# Design review: a three-helix minibinder against an XRE-family transcriptional regulator

The target is a transcriptional regulator of the XRE family from Monoglobus pectinilyticus.

Target sequence: MDNLRKIREEKNLTQENLSTKLGITQKSISLYENGEAAPSIETFIKLCDILNVSADYLLDRTDIRYTAKEVTNLSLSSEELELIEYFRKLSPMKKVKALGLVIGMTE

Starting binder, the first incumbent: SEEEEEEEEEVAREAARHLRRALRLYRRYVREARETEDEEEREELLEKARIQRMALILLYVFSPAIAPFIERELERYQ

Computed backbone of the complex, before any changes:
């Protein structure tokens, strides 16, 4: 995971600092960065959240760092931005129900 | 808690299902819109594609951190 090292260094975090935030060892962070071990799904999610990056970036699938903020910086109309704000206030289960309704509109 | 973990897993499964649906529909509508010579049909397909594009944006806004769970669920459905 080369992008893990890049974003960690950009945010001025040592391997020890990051490992402490995750409740794991510094050695584990070193192994993840070198590609010698894979994090658990739980650790991976925490990495994305702490580092504020997409899973695709952290998996070296892109060089583009997509966050919720960066996605919403696309040229969206005022109506689209308002929809996103209402969506953010929904509970997780209501979010997935709302998504099902939106997707179903074209079927 | 176990209840929170079960809800998070159900949410991830539903999000993965929605991602698959929205991607499939978006790709289909865009392709069909590009292929048709009927301007009225093309406009209708592009509107459908815009709706699915908005769904994909909402999925990304929802939680980019759950993408690994979404990918795992897609593999389980294979």
């Amino acid at each position: 995971m080369d992008n893990l090292r890049k974003i960690r260094e950009e945010k001025n975090l040592t391997q020890e600092n990051l490992s402490t935030k995750l409740g794991i060892t510094q050695k584990s962070i070193s192994l993840y960065e070198n590609g010698e071990a894979a994090p658990s799904i739980e650790t991976f999610i925490k990495l994305c959240d702490i580092l504020n990056v997409s899973a695709d970036y952290l998996l070296d699938r892109t060089d583009i760092r997509y966050t919720a903020k960066e996605v919403t910086n696309l040229s969206l109309s005022s109506e689209e931005l308002e929809l996103i704000e209402y969506f953010r206030k929904l509970s997780p289960m209501k979010k997935v129900k709302a998504l099902g309704l939106v997707i179903g509109m074209t079927e | 808690s176990e209840e929170e973990e079960e809800e998070e897993e159900e949410v991830a499964r539903e999000a993965a299902r929605h991602l698959r649906r929205a991607l499939r529909l978006y790709r289909r509508y865009v392709r069909e819109a590009r292929e048709t010579e009927d301007e009225e049909e093309r406009e209708e397909l592009l509107e459908k594609a815009r709706i699915q594009r908005m769904a994909l944006i909402l999925l990304y806004v929802f939680s980019p951190a759950i993408a690994p769970f979404i990918e795992r669920e897609l593999e389980r459905y294979q």

Every structure and every outcome described here is computed; none has been measured.

## The Thr106 end and the Leu58 pocket

Against the target, the Y29F + L58W variant is predicted to perform far worse than the incumbent, which stays in place. Tyr29, on the binder's helix 1, packs on the target's Thr106 and hydrogen-bonds to both its backbone and its side chain. Phenylalanine keeps the ring but has no hydroxyl. Leu58, on helix 2, packs on the target's Ile84, Phe87 and Leu99. The model finds no reliable placement for the variant, so its new contacts cannot be read. Tryptophan is probably too bulky for a site that holds a leucine, though the two swaps are not separated.

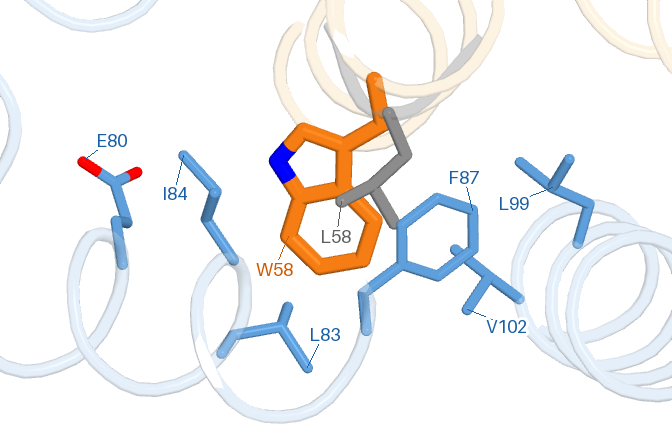
Close-up of L58W near the target's Ile84, Phe87 and Leu99, with the old side chain gray, the new one orange and the target's residues blue. Each close-up shows one of several predicted models, with close polar atoms joined by dashes; the description keeps to bonds found in a majority of the models.

R21N + L58T on the binder: predicted binding is sharply down vs. the incumbent, which is kept. Arg21, on helix 1, packs on the target's Ile103 and forms a salt bridge with its Glu107. Asparagine is shorter and carries no charge. At position 58, threonine replaces a greasy side chain with a smaller, partly polar one. Again the model cannot place the complex with confidence. A likely reason is that both swaps give up something the site uses, a charge in one case and nonpolar bulk in the other.

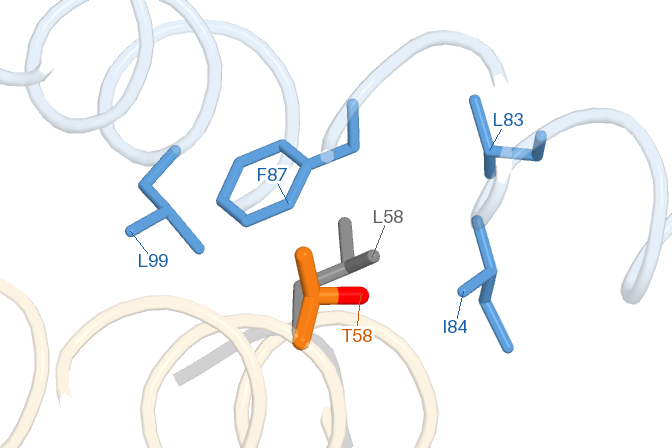
Close-up of L58T near the target's Leu83, Ile84, Phe87 and Leu99.

Next comes R21W + Y29I. Predicted call: reduces binding, so the incumbent holds. This time the complex can be read. Trp21 packs on the target's Gly100, Ile103 and Gly104, but the salt bridge with Glu107 is gone from this position. Ile29 only grazes Thr106 and makes neither of tyrosine's hydrogen bonds. The binder's Arg28 picks up a salt bridge with Glu107, and Gln52 now packs on Thr106, while Glu7 loses its contact with Met93. The inference is that added nonpolar surface does not make up for the lost polar contacts.

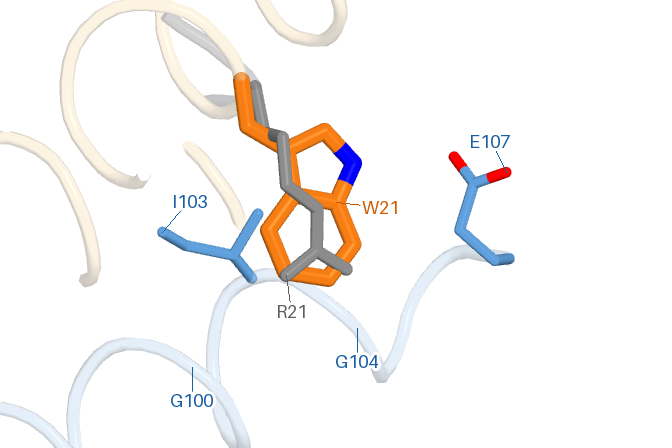
Close-up of R21W near the target's Gly100, Ile103, Gly104 and Glu107.

## Close packing at Ile103 and the charge at Lys95

In the A55M + R72I variant, the modelled interaction with the target is badly weakened, and the incumbent carries on. Ala55 is on helix 2, against the target's Ile103. Arg72, on helix 3, has no steady contact with the target. The variant has no trustworthy placement, so nothing can be read from its contacts. Methionine is much larger than alanine, and crowding against Ile103 is the plausible reason, but the share owed to R72I is unknown.

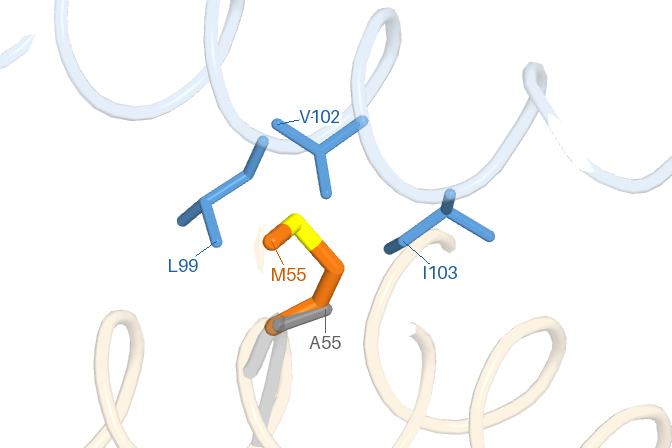
Close-up of A55M near the target's Leu99, Val102 and Ile103.

Against the target, the E14L + A65D variant is expected to perform worse than the incumbent, which remains the reference. Glu14, on helix 1, packs on the target's Val96, and leucine does the same. Ala65, at the start of helix 3, grazes the target's Ile45, Cys48 and Asp49; Asp65 instead forms a salt bridge with Lys95. The binder also shifts. Met54 loses Leu83, and Phe62 gives up Phe87 and Lys95 for Ile84. It seems that one new charge pair does not repay the disturbed nonpolar packing, though either swap could be behind the shift.

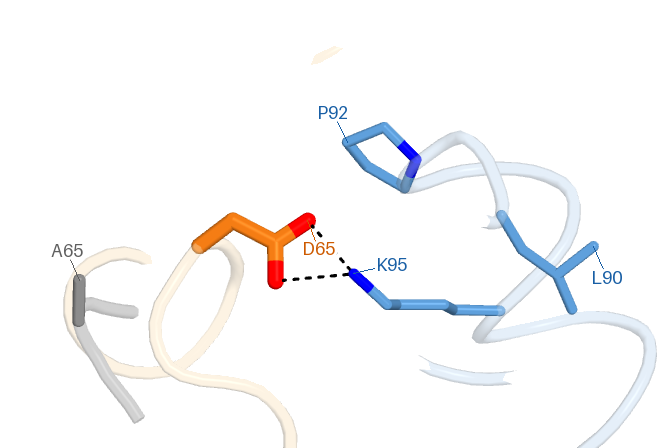
Close-up of A65D near the target's Leu90, Pro92 and Lys95.

Y29K + A55P on the binder: predicted binding is far down vs. the incumbent, so neither swap is kept. Lysine removes the tyrosine that packs on and hydrogen-bonds to the target's Thr106. Proline takes the place of the small alanine beside Ile103, in the middle of helix 2. The model has no confidence in where this variant sits. Proline tends to break or kink a helix, which is a likely cause here, but losing Tyr29 may matter as much.

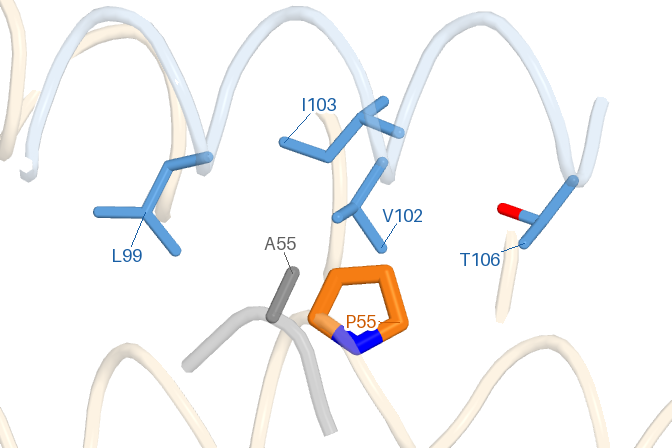
Close-up of A55P near the target's Leu99, Val102, Ile103 and Thr106.

## From Met93 to the Phe87 pocket

Then E7N + I57L. Predicted call: reduces binding, and the incumbent is unchanged. Glu7, near the start of helix 1, packs on the target's Met93; the shorter asparagine only brushes it. Ile57, on helix 2, has light contact with Val71, Leu76 and Ile84, and Leu57 has equally light contact with Ala68, Thr72 and Leu76. The binder moves as a whole. Shortening residue 7 may loosen the Met93 end, but the contacts do not show which swap drives the shift.

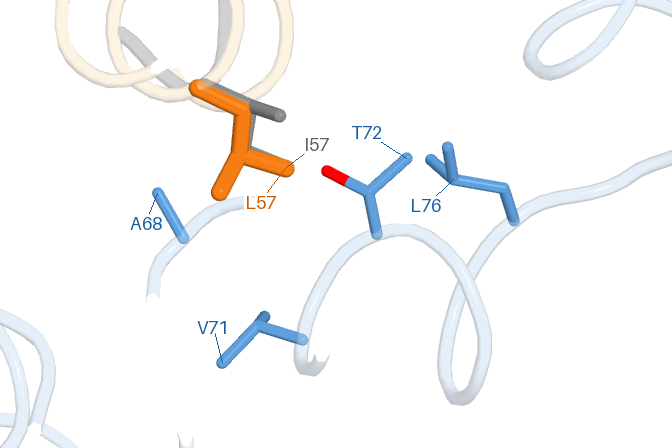
Close-up of I57L near the target's Ala68, Val71, Thr72 and Leu76.

In the E7R + A22L variant, the interaction with the target is predicted to be greatly weakened, and the incumbent stands. Arginine reverses the charge at position 7, beside Met93. Ala22, on helix 1, packs on the target's Ile103, and leucine puts a larger side chain in the same place. The model offers no dependable placement. Too much bulk at position 22 is a reasonable suspicion, with the charge reversal as a second possible cause.

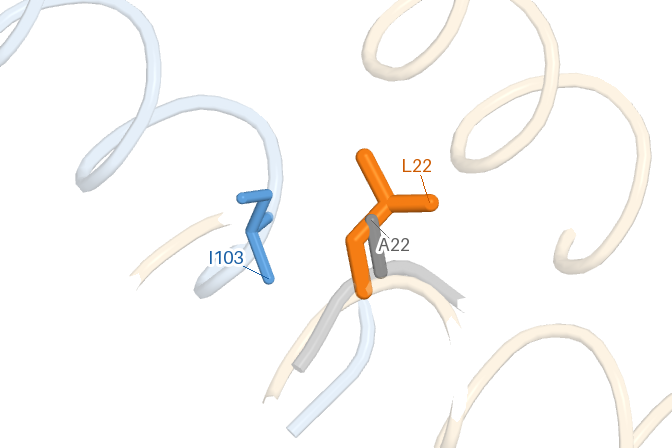
Close-up of A22L near the target's Ile103.

Against the target, the R21F + L58V variant is predicted to perform far worse than the incumbent, which is retained. Phenylalanine cannot form Arg21's salt bridge with the target's Glu107. Valine stays nonpolar at position 58 but is smaller than the leucine that packs on Ile84, Phe87 and Leu99. No confident placement emerges, so the new contacts are unknown. The result is consistent with valine underfilling the pocket, but losing the charge at position 21 could also contribute.

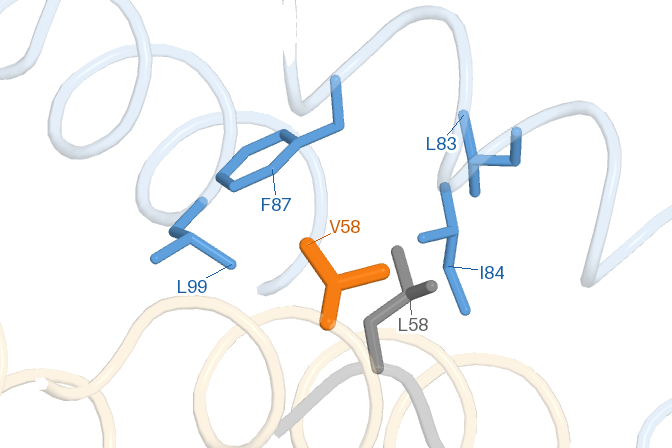
Close-up of L58V near the target's Leu83, Ile84, Phe87 and Leu99.

A22L + F62R on the binder: predicted binding is heavily down vs. the incumbent, which does not change. Leucine again replaces the small Ala22 facing Ile103. Phe62, near the end of helix 2, packs on the target's Phe87, Lys95 and Val96. Arginine swaps that aromatic ring for a positive charge close to Lys95. The complex cannot be placed reliably. Repulsion between like charges is one likely reason, and the enlarged residue 22 is another candidate.

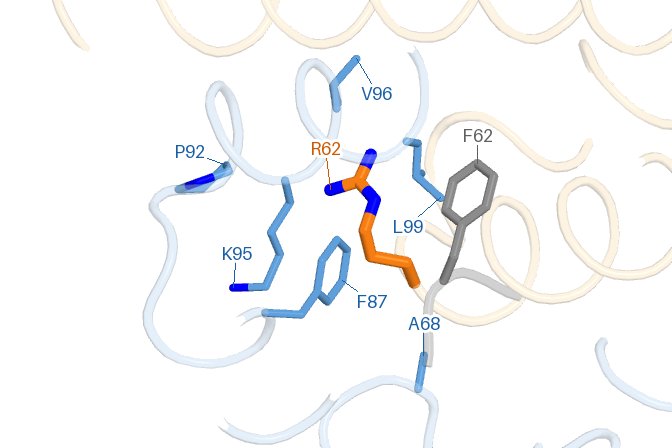
Close-up of F62R near the target's Phe87, Pro92, Lys95, Val96 and Leu99.

Now Y29H + L58I. Predicted call: strongly reduces binding, leaving the incumbent where it is. Histidine is polar and aromatic, but it lacks the hydroxyl of the tyrosine that contacts the target's Thr106. Isoleucine has the same number of atoms as leucine but branches in a different place. Once more the model cannot settle the binder's position. If Leu58 matters here, then shape as well as size probably counts in this pocket, but Y29H could account for some or all of the loss.

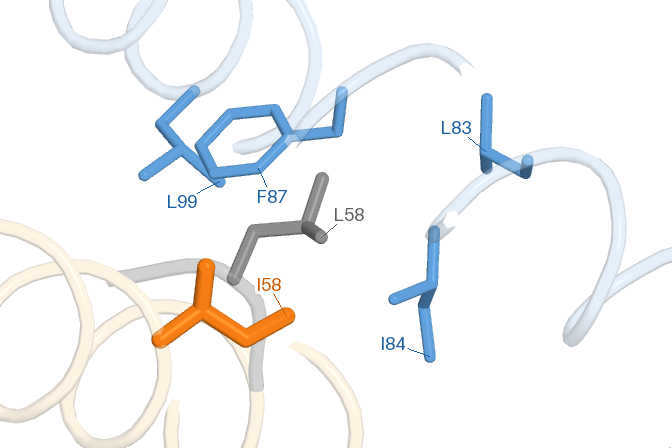
Close-up of L58I near the target's Leu83, Ile84, Phe87 and Leu99.

## The Tyr66–Val71 patch and the Val96 face

In the A22V + Y60D variant, the interaction with the target is predicted to be weakened, and the incumbent is kept. Val22 still packs on the target's Ile103, as alanine does. Tyr60, on helix 2, packs on the target's Tyr66 and Val71, whereas Asp60 has no steady contact at all. The pose shifts too, and Glu7 loses Met93 while Leu58 loses Ile84. A charged residue in place of one that packs on nonpolar surface is the likelier problem, though A22V is not cleared.

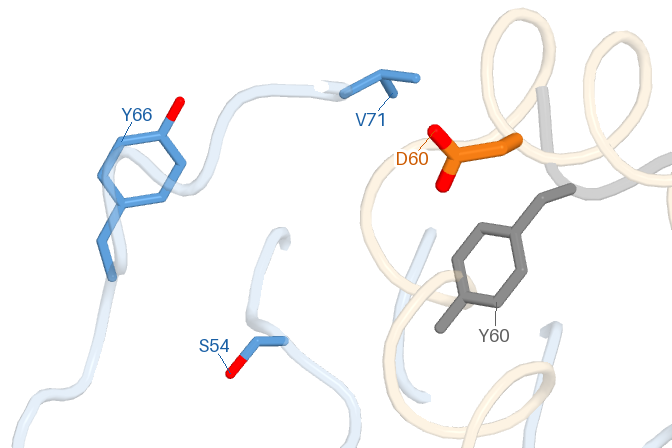
Close-up of Y60D near the target's Tyr66 and Val71.

Against the target, the E14I + F62L variant is predicted to perform on par with the incumbent, so it does not replace it. Ile14 packs on the target's Val96, just as Glu14 does. Leu62 keeps its contact with Lys95 but loses Phe87 and Val96, and Glu7 lets go of Met93. The contacts do not explain why these losses carry no predicted cost. Leucine is at least still nonpolar, which may be enough at position 62, or one swap may offset the other.

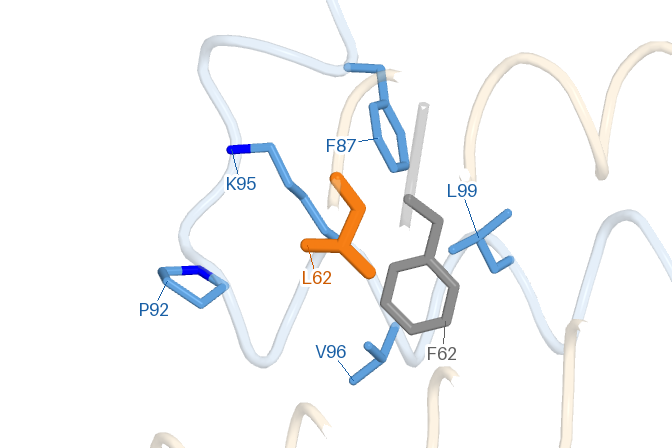
Close-up of F62L near the target's Phe87, Pro92, Lys95, Val96 and Leu99.

## Helix 3 and the outer rim

I66Y + E75R on the binder: predicted binding is up vs. the incumbent, and this variant becomes the new incumbent. Both residues are on helix 3, and neither has a steady contact with the target before or after the swap. Isoleucine gives way to a larger aromatic residue with a hydroxyl, and a negative charge becomes a positive one. The binder's pose shifts, but the contacts at these two positions do not explain the gain, and nothing shows which swap is responsible.

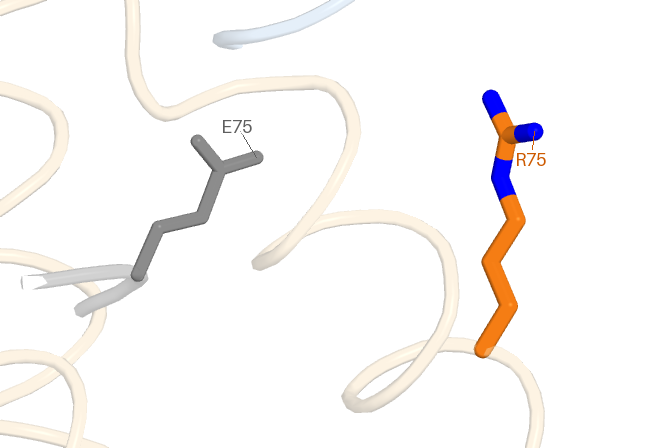
Close-up of E75R on helix 3, with no target residue near enough to be drawn.

Next, R21K + K48R, made on the new incumbent. Predicted call: does essentially nothing to binding, so the incumbent stays. Lys21 packs on the target's Ile103 and keeps the salt bridge with Glu107. Arg48, on helix 2, packs on Thr106 as Lys48 does. The pose moves, yet these contacts survive. Both swaps preserve a positive charge, which probably explains the flat result.

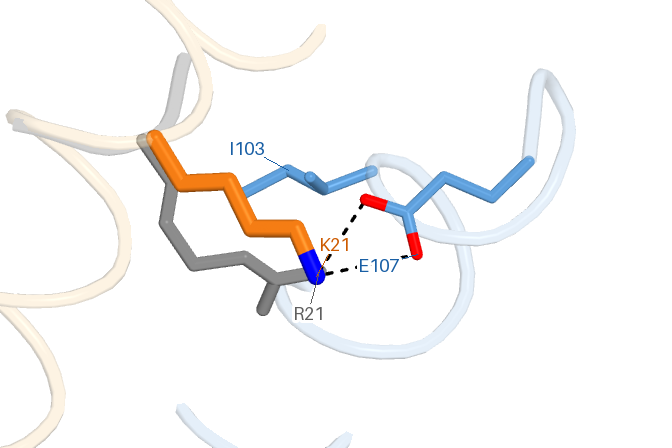
Close-up of R21K near the target's Ile103 and Glu107.

In the Y60F + V61I variant, the interaction with the target is predicted to be weakened, and the incumbent is not displaced. In this incumbent Tyr60 packs on the target's Val71. Phe60 turns up against Ile41 and Glu42 instead. Val61, its neighbor on helix 2, packs on Phe87 and Arg88; Ile61 keeps Arg88 but trades Phe87 for Ile84. The binder shifts, and Ile57 loses Ile84. The added bulk at position 61 may be what disturbs the packing, but the two swaps cannot be told apart.

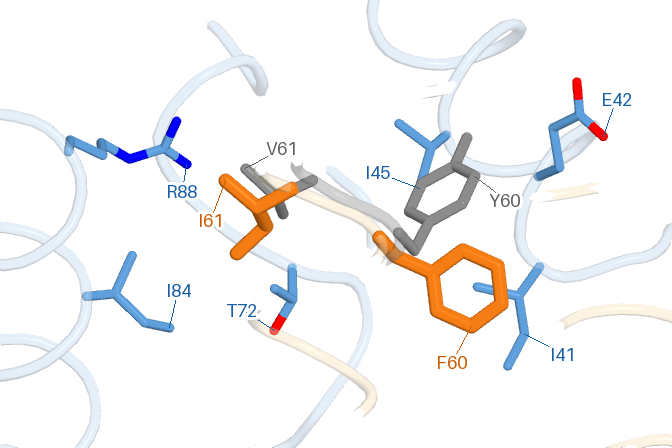
Close-up of Y60F and V61I near the target's Ile41, Glu42, Ile84 and Arg88.

Against the target, the E8R + L25I variant is predicted to perform worse than the incumbent, which remains. Residue 8, on helix 1, has no steady target contact as glutamate or as arginine. Residue 25, on the same helix, packs on the target's Glu107 with either side chain. The pose shifts, with Met54 gaining Ile84 and Ile51 losing Val102. These contacts offer no clear reason for the loss.

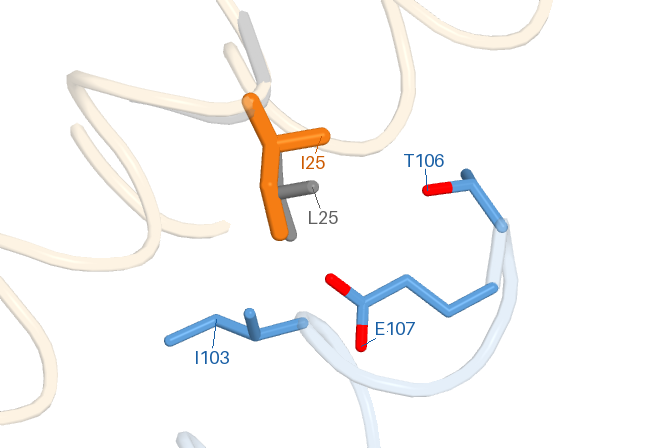
Close-up of L25I near the target's Ile103, Thr106 and Glu107.

A15Q + Y60A on the binder: predicted binding is up vs. the incumbent, and both swaps are carried forward. Ala15, on helix 1, grazes the target's Val96, and Gln15 has no steady contact. Tyr60 packs on Val71, while Ala60 only brushes Tyr66. Nearby, Met54 gains Ile84, Val61 trades Phe87 for Tyr66, and Phe62 gains Pro92; Val11 loses Met93 and His18 loses Gly100. One reading is that a small, nonpolar residue at position 60 lets its neighbors pack better, though A15Q may share the credit.

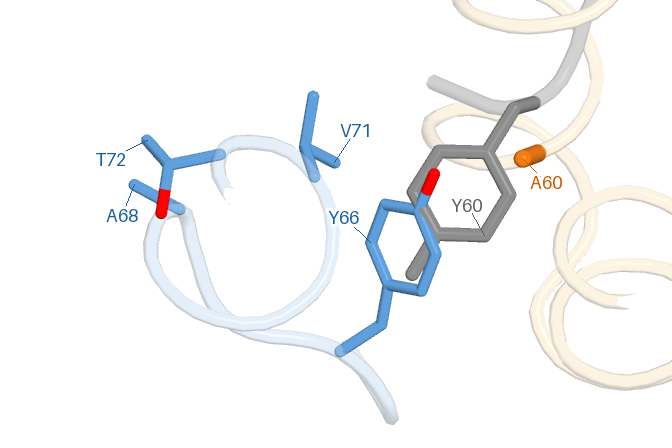
Close-up of Y60A near the target's Tyr66, Ala68, Val71 and Thr72.

Then A65K + E71A, made on that design. Predicted call: leaves binding about where it was, so the incumbent is kept. Lys65 gains a salt bridge with the target's Asp49. Glu71, on helix 3, packs on the target's Glu70 despite their like charges; Ala71 still packs there without the repulsion. Both changes look favorable on charge alone, yet no gain is predicted. Perhaps charge pairs at this rim add little.

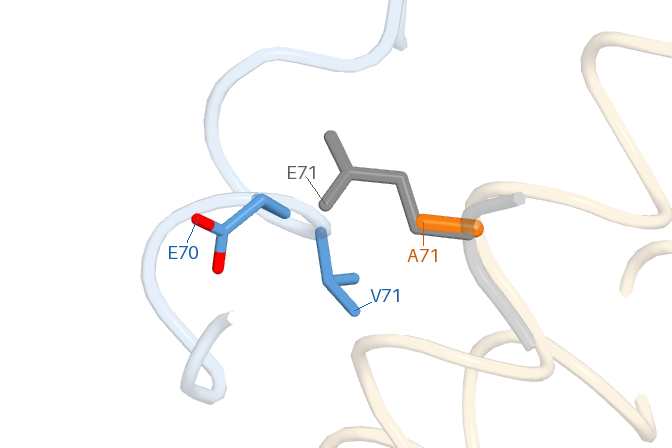
Close-up of E71A near the target's Glu70 and Val71.

The best design overall is therefore the starting binder with A15Q, Y60A, I66Y and E75R. It is predicted to bind far better than the start.

Final binder: SEEEEEEEEEVAREQARHLRRALRLYRRYVREARETEDEEEREELLEKARIQRMALILLAVFSPAYAPFIERELRRYQ

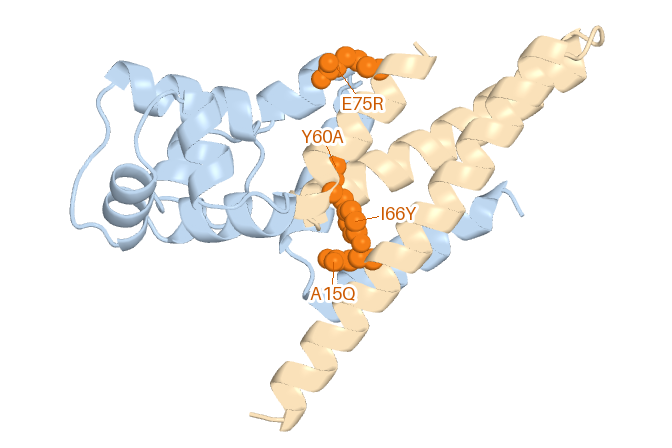
The whole final complex, with the target in pale blue, the binder in pale orange and the side chains that differ from the start shown as orange spheres.

## What this target wants from a binder

The predictions favor a nonpolar core on helix 2, set against the target's Ile84, Phe87 and Leu99. Leucine at position 58 is the side chain to keep: tryptophan, threonine, valine and isoleucine all go with large predicted losses, although each arrives with a second swap. Position 62 appears to want a nonpolar residue. Leucine in place of phenylalanine holds level, while arginine beside Lys95 appears in a variant that fares far worse.

At the other end, Tyr29 is best left alone. Its hydrogen bonds to Thr106 are missing or unconfirmed in every variant that replaces it, and all of those are predicted to lose. Position 21 calls for a positive charge facing Glu107, since lysine is tolerated, while asparagine, tryptophan and phenylalanine all accompany losses. His18 and Gln52 hydrogen-bond to the target's backbone at Val96 and Ile103 in the final model. Neither has been varied, so keeping them is a precaution.

Where the helices lie close to Ile103, small residues look safest. Larger side chains at positions 22 and 55 appear only in losing variants, as does proline at 55, always with a partner swap. Position 60 seems to suit alanine better than tyrosine, phenylalanine or aspartate, again with partners involved.

Swaps away from the direct contacts can still matter, as I66Y + E75R shows without explaining why. New salt bridges at the rim, by contrast, bring no predicted gain here, whether with Lys95 or Asp49. The safer course is to protect the nonpolar core and the Thr106 and Glu107 contacts first, and to test paired swaps singly before relying on either one.